The target is the DUF7678 domain-containing protein from Eubacterium ramulus.

Target sequence: MDMVDAYYVVKVFTKGSKFGIGNGRIHKLCIKIDGKITARYDRGWDIMPAEDDMATQNLITFLMLTYS

Starting antibody Fv, numbered sequentially along each chain: VH: QVQLLESGGGLVQPGGSLRLSCAASGFTFSRYAMSWVRQAPGKGLEWVSGILAPPPPTYYADSVKGRFTISRDNSKNTLYLQMNSLRAEDTAVYYCARGRMGQFELGVFEYWGQGTLVTVSS VL: QSVLTQPPSASGTPGQRVTISCSGSSSNIGSYDVSWYQQLPGTAPKLLIYKDNKRPSGVPDRFSGSKSGTSASLAISGLQSEDEADYYCSAWDGSINGAVFGGGTKLTVL

A model of the two together, with the target as the first chain:
């Protein structure tokens, strides 16, 4: 697998809240892969990651662990 | 109409294993967070495990960490709980529970199955 | 040893208003929404209240919820014999990264 252009922006609370992904600390997230927004969250999903989009799902999991 | 049907319960010796299944219908399974909640005979409710719809992170009560594994197969509309190293205190009715549509909170249990009994006894 | 504290029992007569308390902490009720569940004998729990004070479709408006600080309350007005059940509060707890329940309150309708 060659490199893909992946970008993310997150906004993170100091503590988990009901507004965060999975009741966690990330309350805003946007992921862009190869120029396409593959996930967007703002206190709720605007664009849910696709079921078969493992790159986006893995990045979200990594970010949730990083900011746990 | 939303239906959740648990199966796989039964009698097992301490140290044994069981795999519970929850067949889901009447909603788009892949869009909902799912949980297992158990209730020992004559006791209160205890949350066991949860799994997000996206992404697939899983969460566990401390009492089951390392022994139980929650998983889902969205192509089969089925939630699973693999239970290993079972103990007498795991004896309970196990409920499958669905979260709310458009919400990814693991702490709200909008629909419940009928439950399946797991008995861990010598 | 439930993380959320509820009285073990409550009672009332038909037509009365009863309340069931649920006491938690800043890591759960103080930070996350409270939900309430009704469990009739021999049946699965049913969602009664979510987001502290919202009722799902089909739940009568005589059931109401409230929250103040780290405590929550379920109120049942116009008590009926079919309200005799166990009632549980629940919330997410950020310190354990899991849902927690109260120990349950057995409501008897006299």
């Amino acid at each position: 697998m060659d490199m893909v252009d992946a970008y993310y922006v997150v906004k993170v609370f100091t503590k988990g809240s009901k507004f965060g992904i999975g009741n966690g600390r990330i309350h805003k997230l946007c992921i862009k892969i190869d120029g396409k927004i593959t996930a967007r969250y703002d206190r709720g999903w605007d664009i849910m990651p696709a079921e078969d989009d493992m790159a986006t799902q893995n990045l979200i999991t990594f970010l949730m662990l990083t900011y746990s | 109409q939303v239906q959740l049907l648990e199966s796989g319960g039964g009698l097992v010796q301490p140290g044994g294993s069981l795999r519970l299944s929850c067949a889901a219908s009447g909603f788009t399974f892949s869009r909902y967070a799912m949980s297992w909640v158990r209730q020992a005979p004559g006791k209160g409710l205890e949350w066991v495990s949860g799994i997000l719809a996206p992404p697939p992170p899983t969460y566990y009560a401390d009492s089951v960490k390392g022994r139980f594994t929650i998983s889902r197969d969205n192509s089969k509309n089925t939630l699973y709980l693999q239970m290993n190293s079972l103990r007498a205190e795991d004896t309970a009715v196990y409920y499958c529970a669905r979260g709310r549509m458009g919400q990814f909170e693991l702490g709200v249990f909008e629909y419940w199955g009928q439950g399946t009994l797991v008995t861990v006894s010598s | 040893q439930s993380v959320l504290t509820q009285p073990p029992s409550a009672s009332g007569t038909p037509g009365q208003r009863v309340t069931i308390s649920c006491s938690g902490s800043s890591s759960n009720i103080g930070s996350y929404d409270v939900s309430w569940y009704q469990q009739l004998p021999g049946t699965a729990p049913k969602l009664l209240i979510y987001k502290d004070n919202k009722r799902p479709s089909g739940v009568p408006d005589r059931f109401s919820g409230s929250k103040s600080g780290t405590s929550a309350s379920l109120a049942i007005s116009g008590l009926q014999s079919e309200d005799e059940a166990d009632y549980y509060c629940s919330a997410w707890d950020g310190s354990i990264n899991g849902a927690v329940f109260g120990g349950g309150t057995k409501l008897t309708v006299l």

All structures and binding effects here are computed, not measured.

## Mutant 1

Problem: In the starting design, our first reference, heavy R31 rests against target M48, heavy P56 grazes target Q57 and T61, and heavy E105 grazes target K18 and N23. Is the predicted effect of heavy R31→I + heavy P56→L + heavy E105→Q on affinity positive, negative or null?

Solution: Strongly negative. The mutant has no reliable pose, so its contacts cannot show whether losing two charges or a rigid proline matters more.

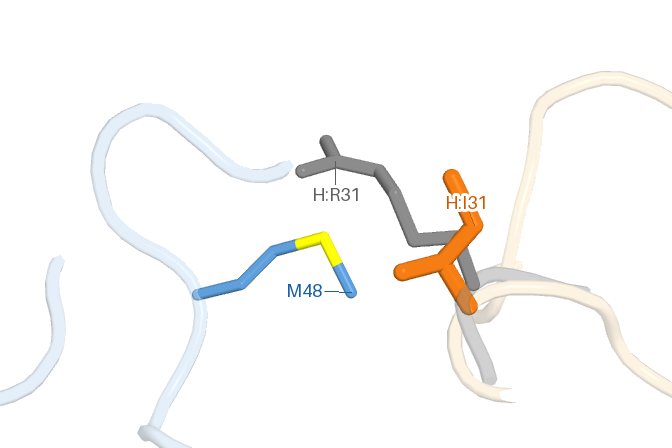
Heavy R31→I near target M48, overlaid on the reference pose, with the old side chain gray, the new one orange and the target blue. Each close-up shows one of several predicted models, with close polar atoms joined by dashes; the text goes by what most predictions agree on, which may be fewer bonds.

## Mutant 2

Problem: Heavy A53 has no steady target contact, while light W92 lies against target N23. Any binding benefit from heavy A53→P + light W92→Y?

Solution: None; the pair is a predicted liability, and its placement is uncertain. Another proline just before four consecutive ones may constrain CDR-H2 awkwardly, though neither swap is tested alone.

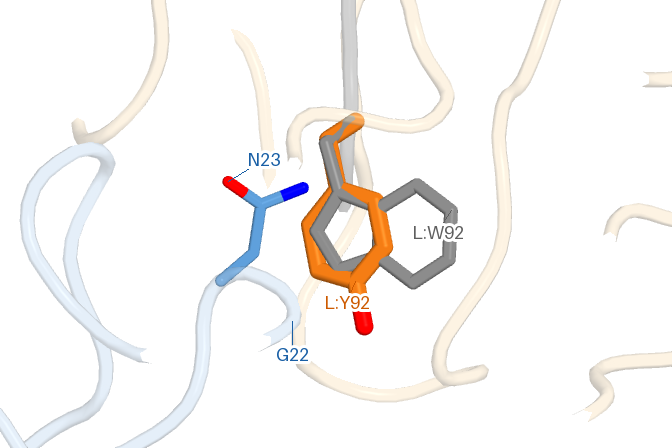
Light W92→Y beside target G22 and N23.

## Mutant 3

Problem: Heavy L52, in CDR-H2, sits against target G22. If you try heavy L52→W, what outcome for binding do you anticipate?

Solution: A predicted decline, with no trustworthy pose. Glycine exposes the target's backbone to close packing, but the larger indole ring may not fit in these surroundings.

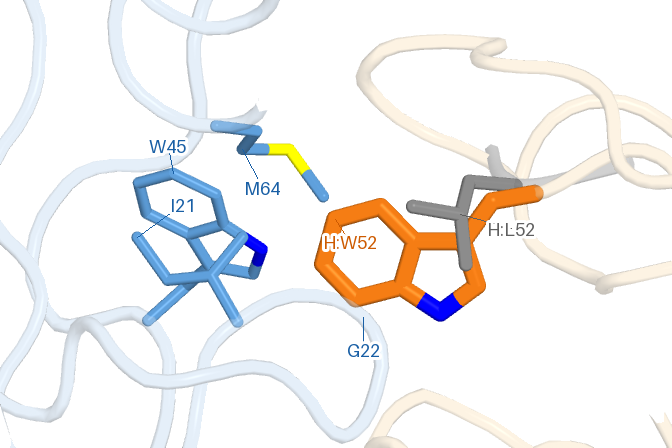
Heavy L52→W with target I21, G22, W45 and M64.

## Mutant 4

Problem: Heavy P54 brushes target W45, M48 and P49, and heavy F104 presses on the first two. Light Y32 contacts target S17, K18 and N23, hydrogen-bonding to that loop's backbone. Is heavy P54→K + heavy F104→L + light Y32→H a good or bad idea for binding?

Solution: A bad idea; predicted binding drops sharply. No dependable pose emerges. Shrinking two aromatic residues and putting a charge beside a nonpolar patch could each contribute.

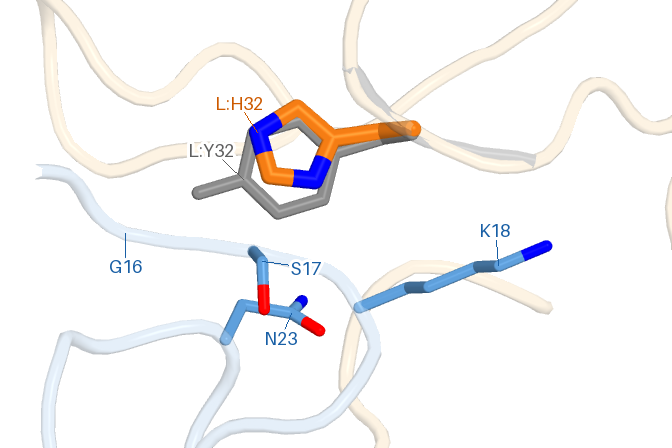
Light Y32→H, overlaid on the reference pose, with target G16, S17, K18 and N23.

## Mutant 5

Problem: Heavy P54 and P56 touch the target only lightly, whereas light D33 forms a salt bridge with target K18. What happens to binding with heavy P54→M + heavy P56→D + light D33→Q?

Solution: It is predicted to get much weaker, and the new contacts are unresolved. Neutral glutamine cannot keep the salt bridge, and removing two prolines may loosen CDR-H2.

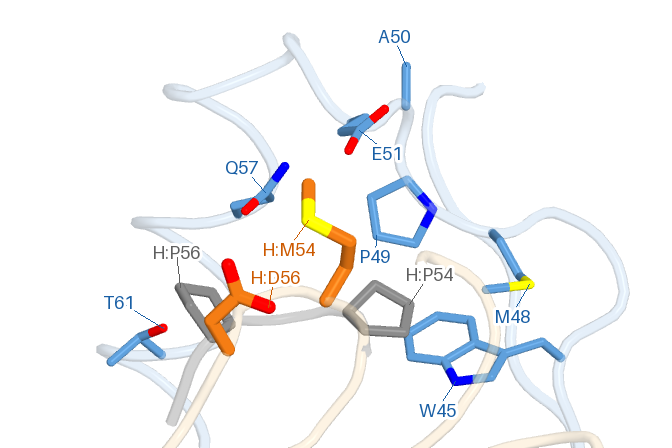
Heavy P54→M + heavy P56→D, overlaid on the reference pose, near target W45, M48, P49, E51, Q57 and T61.

## Mutant 6

Problem: Heavy P57 leans on target M64, and light W92 on target N23. Is the effect of heavy P57→L + light W92→Y on affinity positive, negative or null?

Solution: Positive, by prediction, and both swaps enter the reference. Heavy L57 reaches target T61 as well as M64, heavy P55 also gains target T61, and light Y92 still meets target N23. Leucine's longer nonpolar side chain plausibly covers the target helix better, although the credit cannot be divided between the swaps.

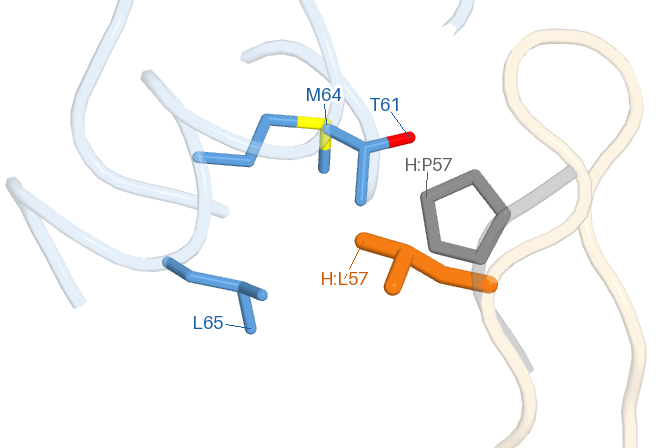
Heavy P57→L with target T61, M64 and L65.

## Mutant 7

Problem: Heavy L52 meets target G22, heavy A53 now skims target M48, and light K54 has no lasting target contact. Any binding benefit from heavy L52→W + heavy A53→P + light K54→N?

Solution: None; the set is a large predicted liability. Without a credible pose, strain from added bulk and stiffness in CDR-H2 is only a guess.

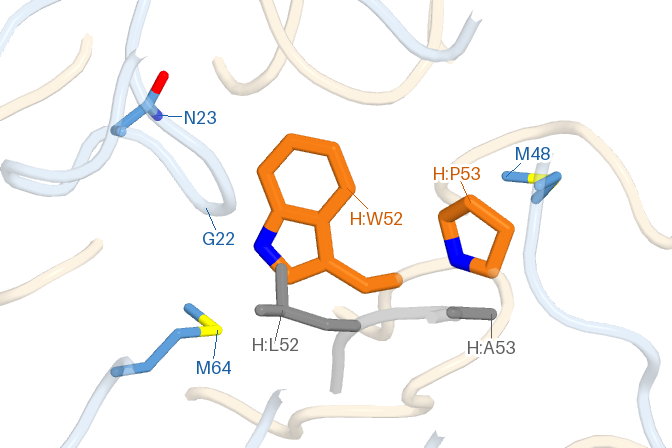
Heavy L52→W + heavy A53→P near target G22, N23, M48 and M64.

## Mutant 8

Problem: Heavy P54 nestles against target W45, M48 and P49, heavy P56 grazes target Q57, and light D33 pairs with target K18. What would you anticipate from heavy P54→Y + heavy P56→V + light D33→Y?

Solution: A steep decline in computed binding, with no settled pose. These positions also fare badly with different replacements in mutant 5, suggesting that the prolines, the negative charge or both are useful.

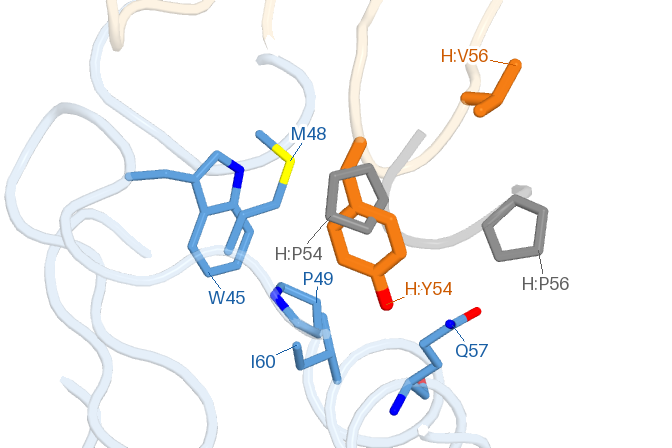
Heavy P54→Y + heavy P56→V with target W45, M48, P49, Q57 and I60.

## Mutant 9

Problem: Heavy P56 and E105 just reach target Q57 and N23, respectively. Light Y32 hydrogen-bonds to the backbone of target G16, S17 and N23. Heavy P56→A + heavy E105→Q + light Y32→L: good idea or bad?

Solution: Bad; modelled binding falls a long way, and the pose is uncertain. Leucine lacks tyrosine's flat ring and hydrogen-bonding hydroxyl, a likely cost, but the heavy swaps may share the blame.

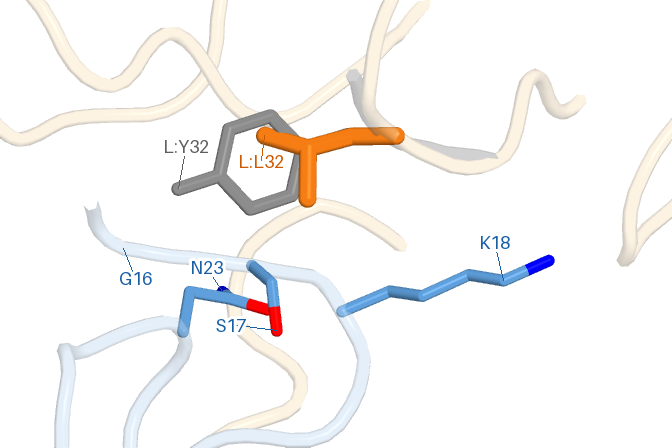
Light Y32→L, overlaid on the reference pose, with target G16, S17, K18 and N23.

## Mutant 10

Problem: Heavy L52 rests on target G22, and heavy A53 skims target M48. What happens to binding if we go with just heavy L52→W + heavy A53→P?

Solution: Predicted binding gets much weaker, again without a reliable pose. The pair is thus enough to harm this reference without the light swap of mutant 7.

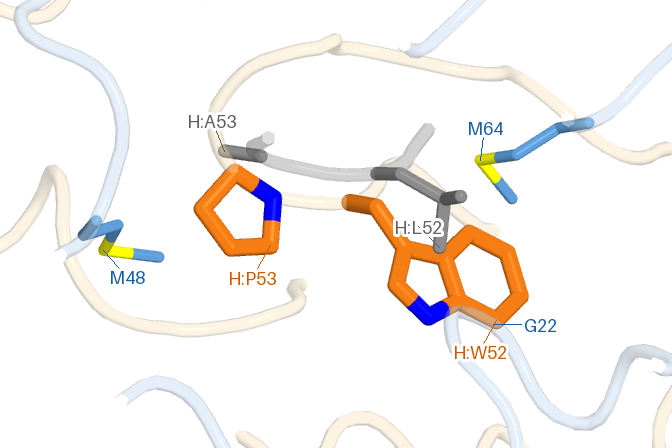
Heavy L52→W + heavy A53→P beside target G22, M48 and M64.

## Mutant 11

Problem: Heavy L52 contacts target G22, while light I96, in CDR-L3, has no steady target partner. Is the effect of heavy L52→W + light I96→T on affinity positive, negative or null?

Solution: Negative, as modelled. Heavy W52 contacts only target G22, and light T96 remains unengaged. The tryptophan seems to add bulk without gaining a partner.

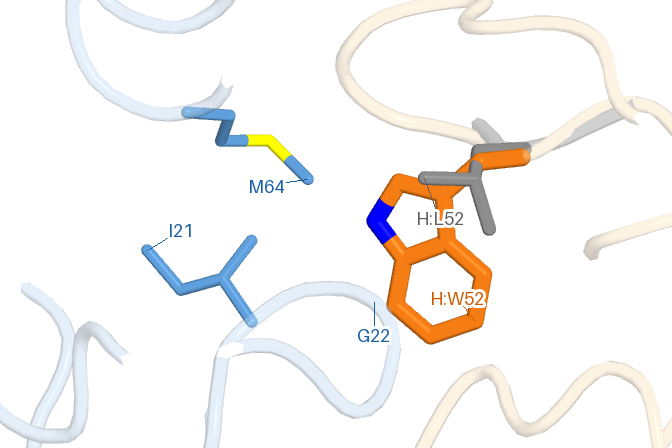
Heavy L52→W near target I21, G22 and M64.

## Mutant 12

Problem: Heavy M101, in CDR-H3, makes no consistent contact with the target. Any binding benefit from heavy M101→E?

Solution: Yes, a predicted benefit, and the swap joins the reference. Heavy E101 has no steady target partner either, so contacts do not explain the gain. An effect on loop shape or long-range electrostatics is possible.

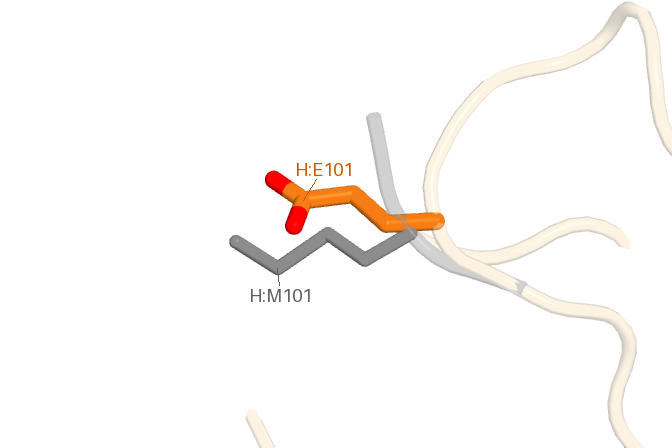
Heavy M101→E, with no target residue close enough to draw.

## Mutant 13

Problem: Heavy L52 still lies on target G22, and heavy P56 brushes target Q57. If you try heavy L52→W + heavy P56→A, what do you anticipate?

Solution: A large decline in predicted binding. Heavy W52 keeps target G22, while heavy A56 loses touch with the target. Heavy F104 gains target G44 and heavy L106 gains target G22, so extra contacts do not guarantee improvement. The proline may matter mainly for loop shape.

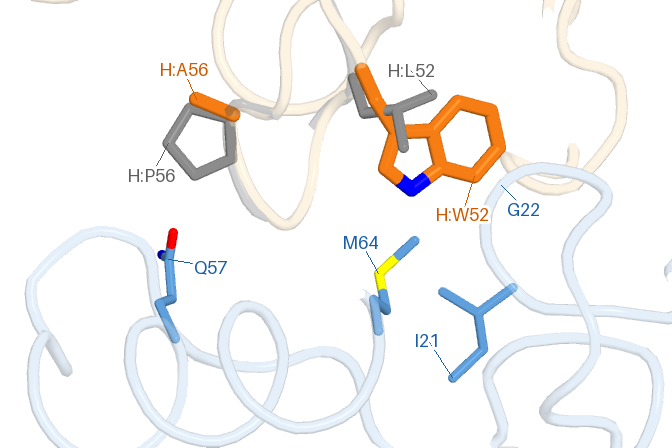
Heavy L52→W + heavy P56→A with target I21, G22, Q57 and M64.

## Mutant 14

Problem: Heavy L52 touches target G22; heavy A53 and light I96 have no steady target contacts in this reference. Is heavy L52→W + heavy A53→P + light I96→T a good or bad idea?

Solution: A bad idea; computed binding drops greatly. Heavy W52 stays on target G22 and heavy P53 picks up target M48, but heavy P54 lets go of target W45, M48 and P49. The loop appears to shift with too little in return.

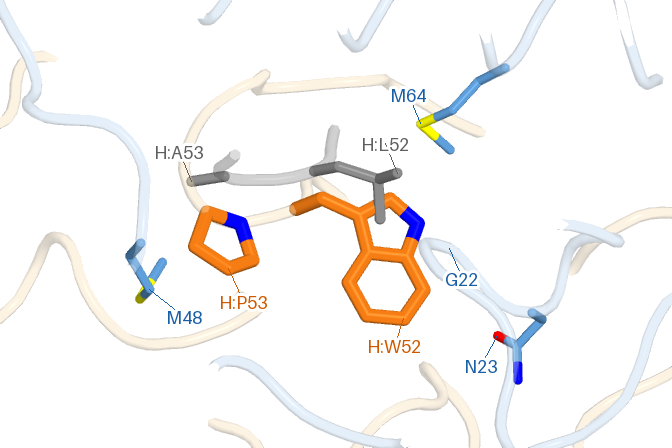
Heavy L52→W + heavy A53→P with target G22, N23, M48 and M64.

## Mutant 15

Problem: Heavy A33, in CDR-H1, and heavy A53 lack steady target contacts, while heavy L52 meets target G22. What happens to binding with heavy A33→T + heavy L52→W + heavy A53→P?

Solution: It is predicted to improve greatly, and all three swaps enter the reference. Heavy W52 now spans target I21, G22 and M64, and heavy P53 rests on target M48. Heavy P54 again leaves target W45, M48 and P49, but this time finds target E51 and Q57. Heavy P55 also gains target Q57.

Heavy T33 has no steady target contact, yet the other two swaps fare badly without it in mutants 7, 10 and 14. Its branched side chain may support CDR-H2 so that the indole reaches nonpolar partners. This is an inference, since those mutants also differ elsewhere.

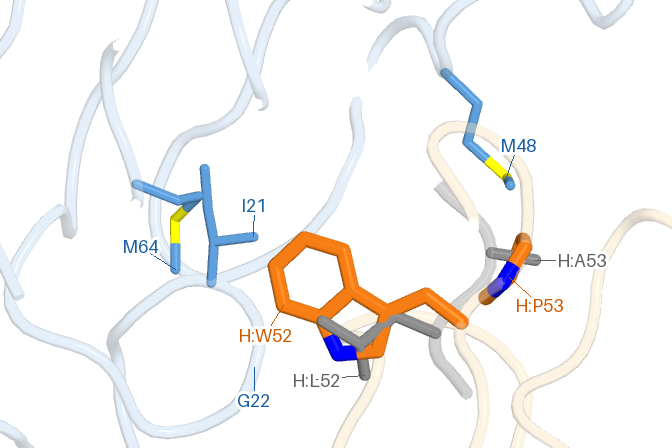
Heavy L52→W + heavy A53→P with target I21, G22, M48 and M64.

## Mutant 16

Problem: Heavy L106, in CDR-H3, hydrogen-bonds through its backbone to target N23. Is the effect of heavy L106→H on affinity positive, negative or null?

Solution: Negative, by prediction. Heavy H106 only grazes target G22 and N23, and the hydrogen bond is gone. The polar ring probably settles differently from leucine and displaces the backbone.

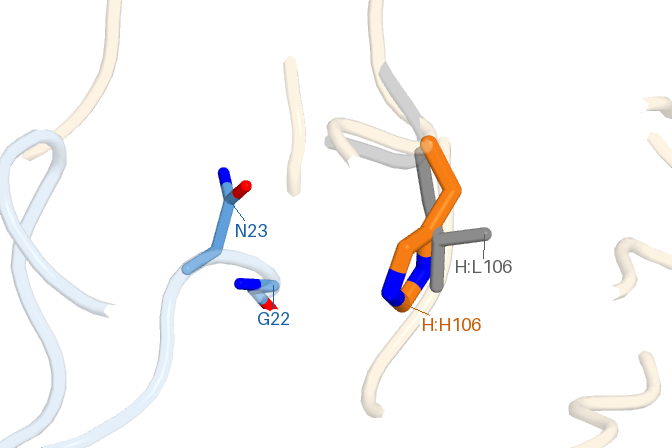
Heavy L106→H beside target G22 and N23.

## Mutant 17

Problem: The backbone of heavy L106 bonds to target N23, and light D33 pairs with target K18. Any binding benefit from heavy L106→I + light D33→E?

Solution: None; the pair is a major predicted liability. Both interactions survive, and light E33 adds packing against target K18, so the contacts leave the loss unexplained. Isoleucine's branch near the backbone or glutamate's extra length may introduce strain.

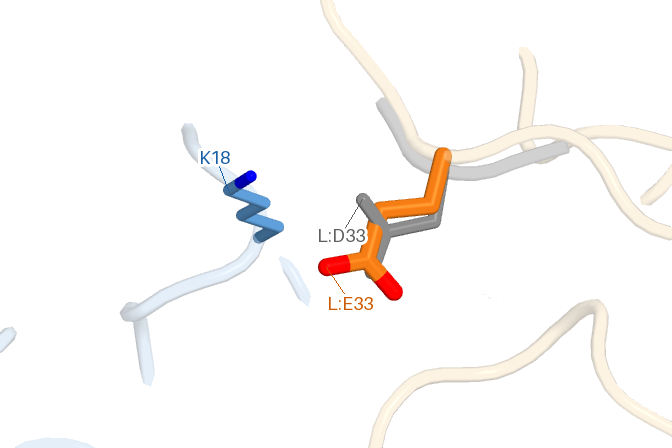
Light D33→E beside target K18.

## What the target wants

The best design overall is mutant 15, predicted to bind far better than the start. It carries heavy A33→T + heavy L52→W + heavy A53→P + heavy P57→L + heavy M101→E + light W92→Y.

Final sequence: VH: QVQLLESGGGLVQPGGSLRLSCAASGFTFSRYTMSWVRQAPGKGLEWVSGIWPPPPLTYYADSVKGRFTISRDNSKNTLYLQMNSLRAEDTAVYYCARGREGQFELGVFEYWGQGTLVTVSS VL: QSVLTQPPSASGTPGQRVTISCSGSSSNIGSYDVSWYQQLPGTAPKLLIYKDNKRPSGVPDRFSGSKSGTSASLAISGLQSEDEADYYCSAYDGSINGAVFGGGTKLTVL

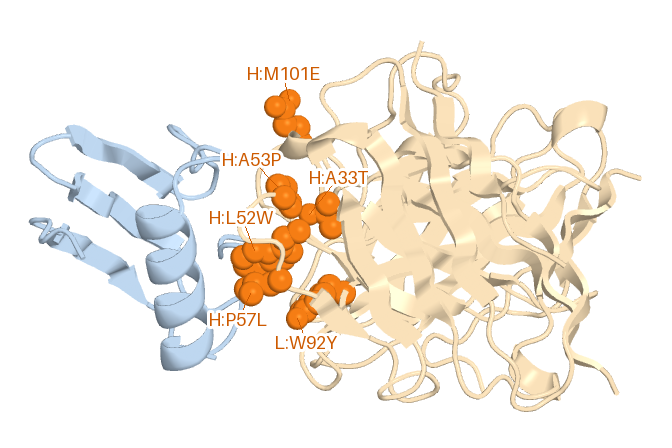
The final complex, with the target pale blue, the binder pale orange and side chains that differ from the start as orange spheres.

The predictions favor a nonpolar, proline-rich CDR-H2. Heavy W52 covers target I21, G22 and M64, while heavy P54, P55 and L57 follow the helical surface of target Q57, I60, T61 and M64. Heavy W52 and P53 are favored only in the design that also has heavy T33. Glutamate is favored at heavy 101 despite lacking a steady contact.

Around the target's loops, the modelled interface uses aromatic rings and backbone hydrogen bonds. Heavy F104 lies on target W45 and M48, light Y32 on target G16 to K18 and N23, and light Y92 on target N23. The backbones of heavy G102, Q103 and L106 bond to target W45, G22 and N23, respectively. Light D33 offers a short acidic side chain to target K18, and heavy N74, in the framework, hydrogen-bonds to target E51.

The predictions argue against histidine at heavy 106 and against tryptophan alone at heavy 52. Every mutant that replaces heavy P54, heavy P56, light Y32 or light D33 also fares far worse, although always with other swaps present, so keeping those residues is the safer choice.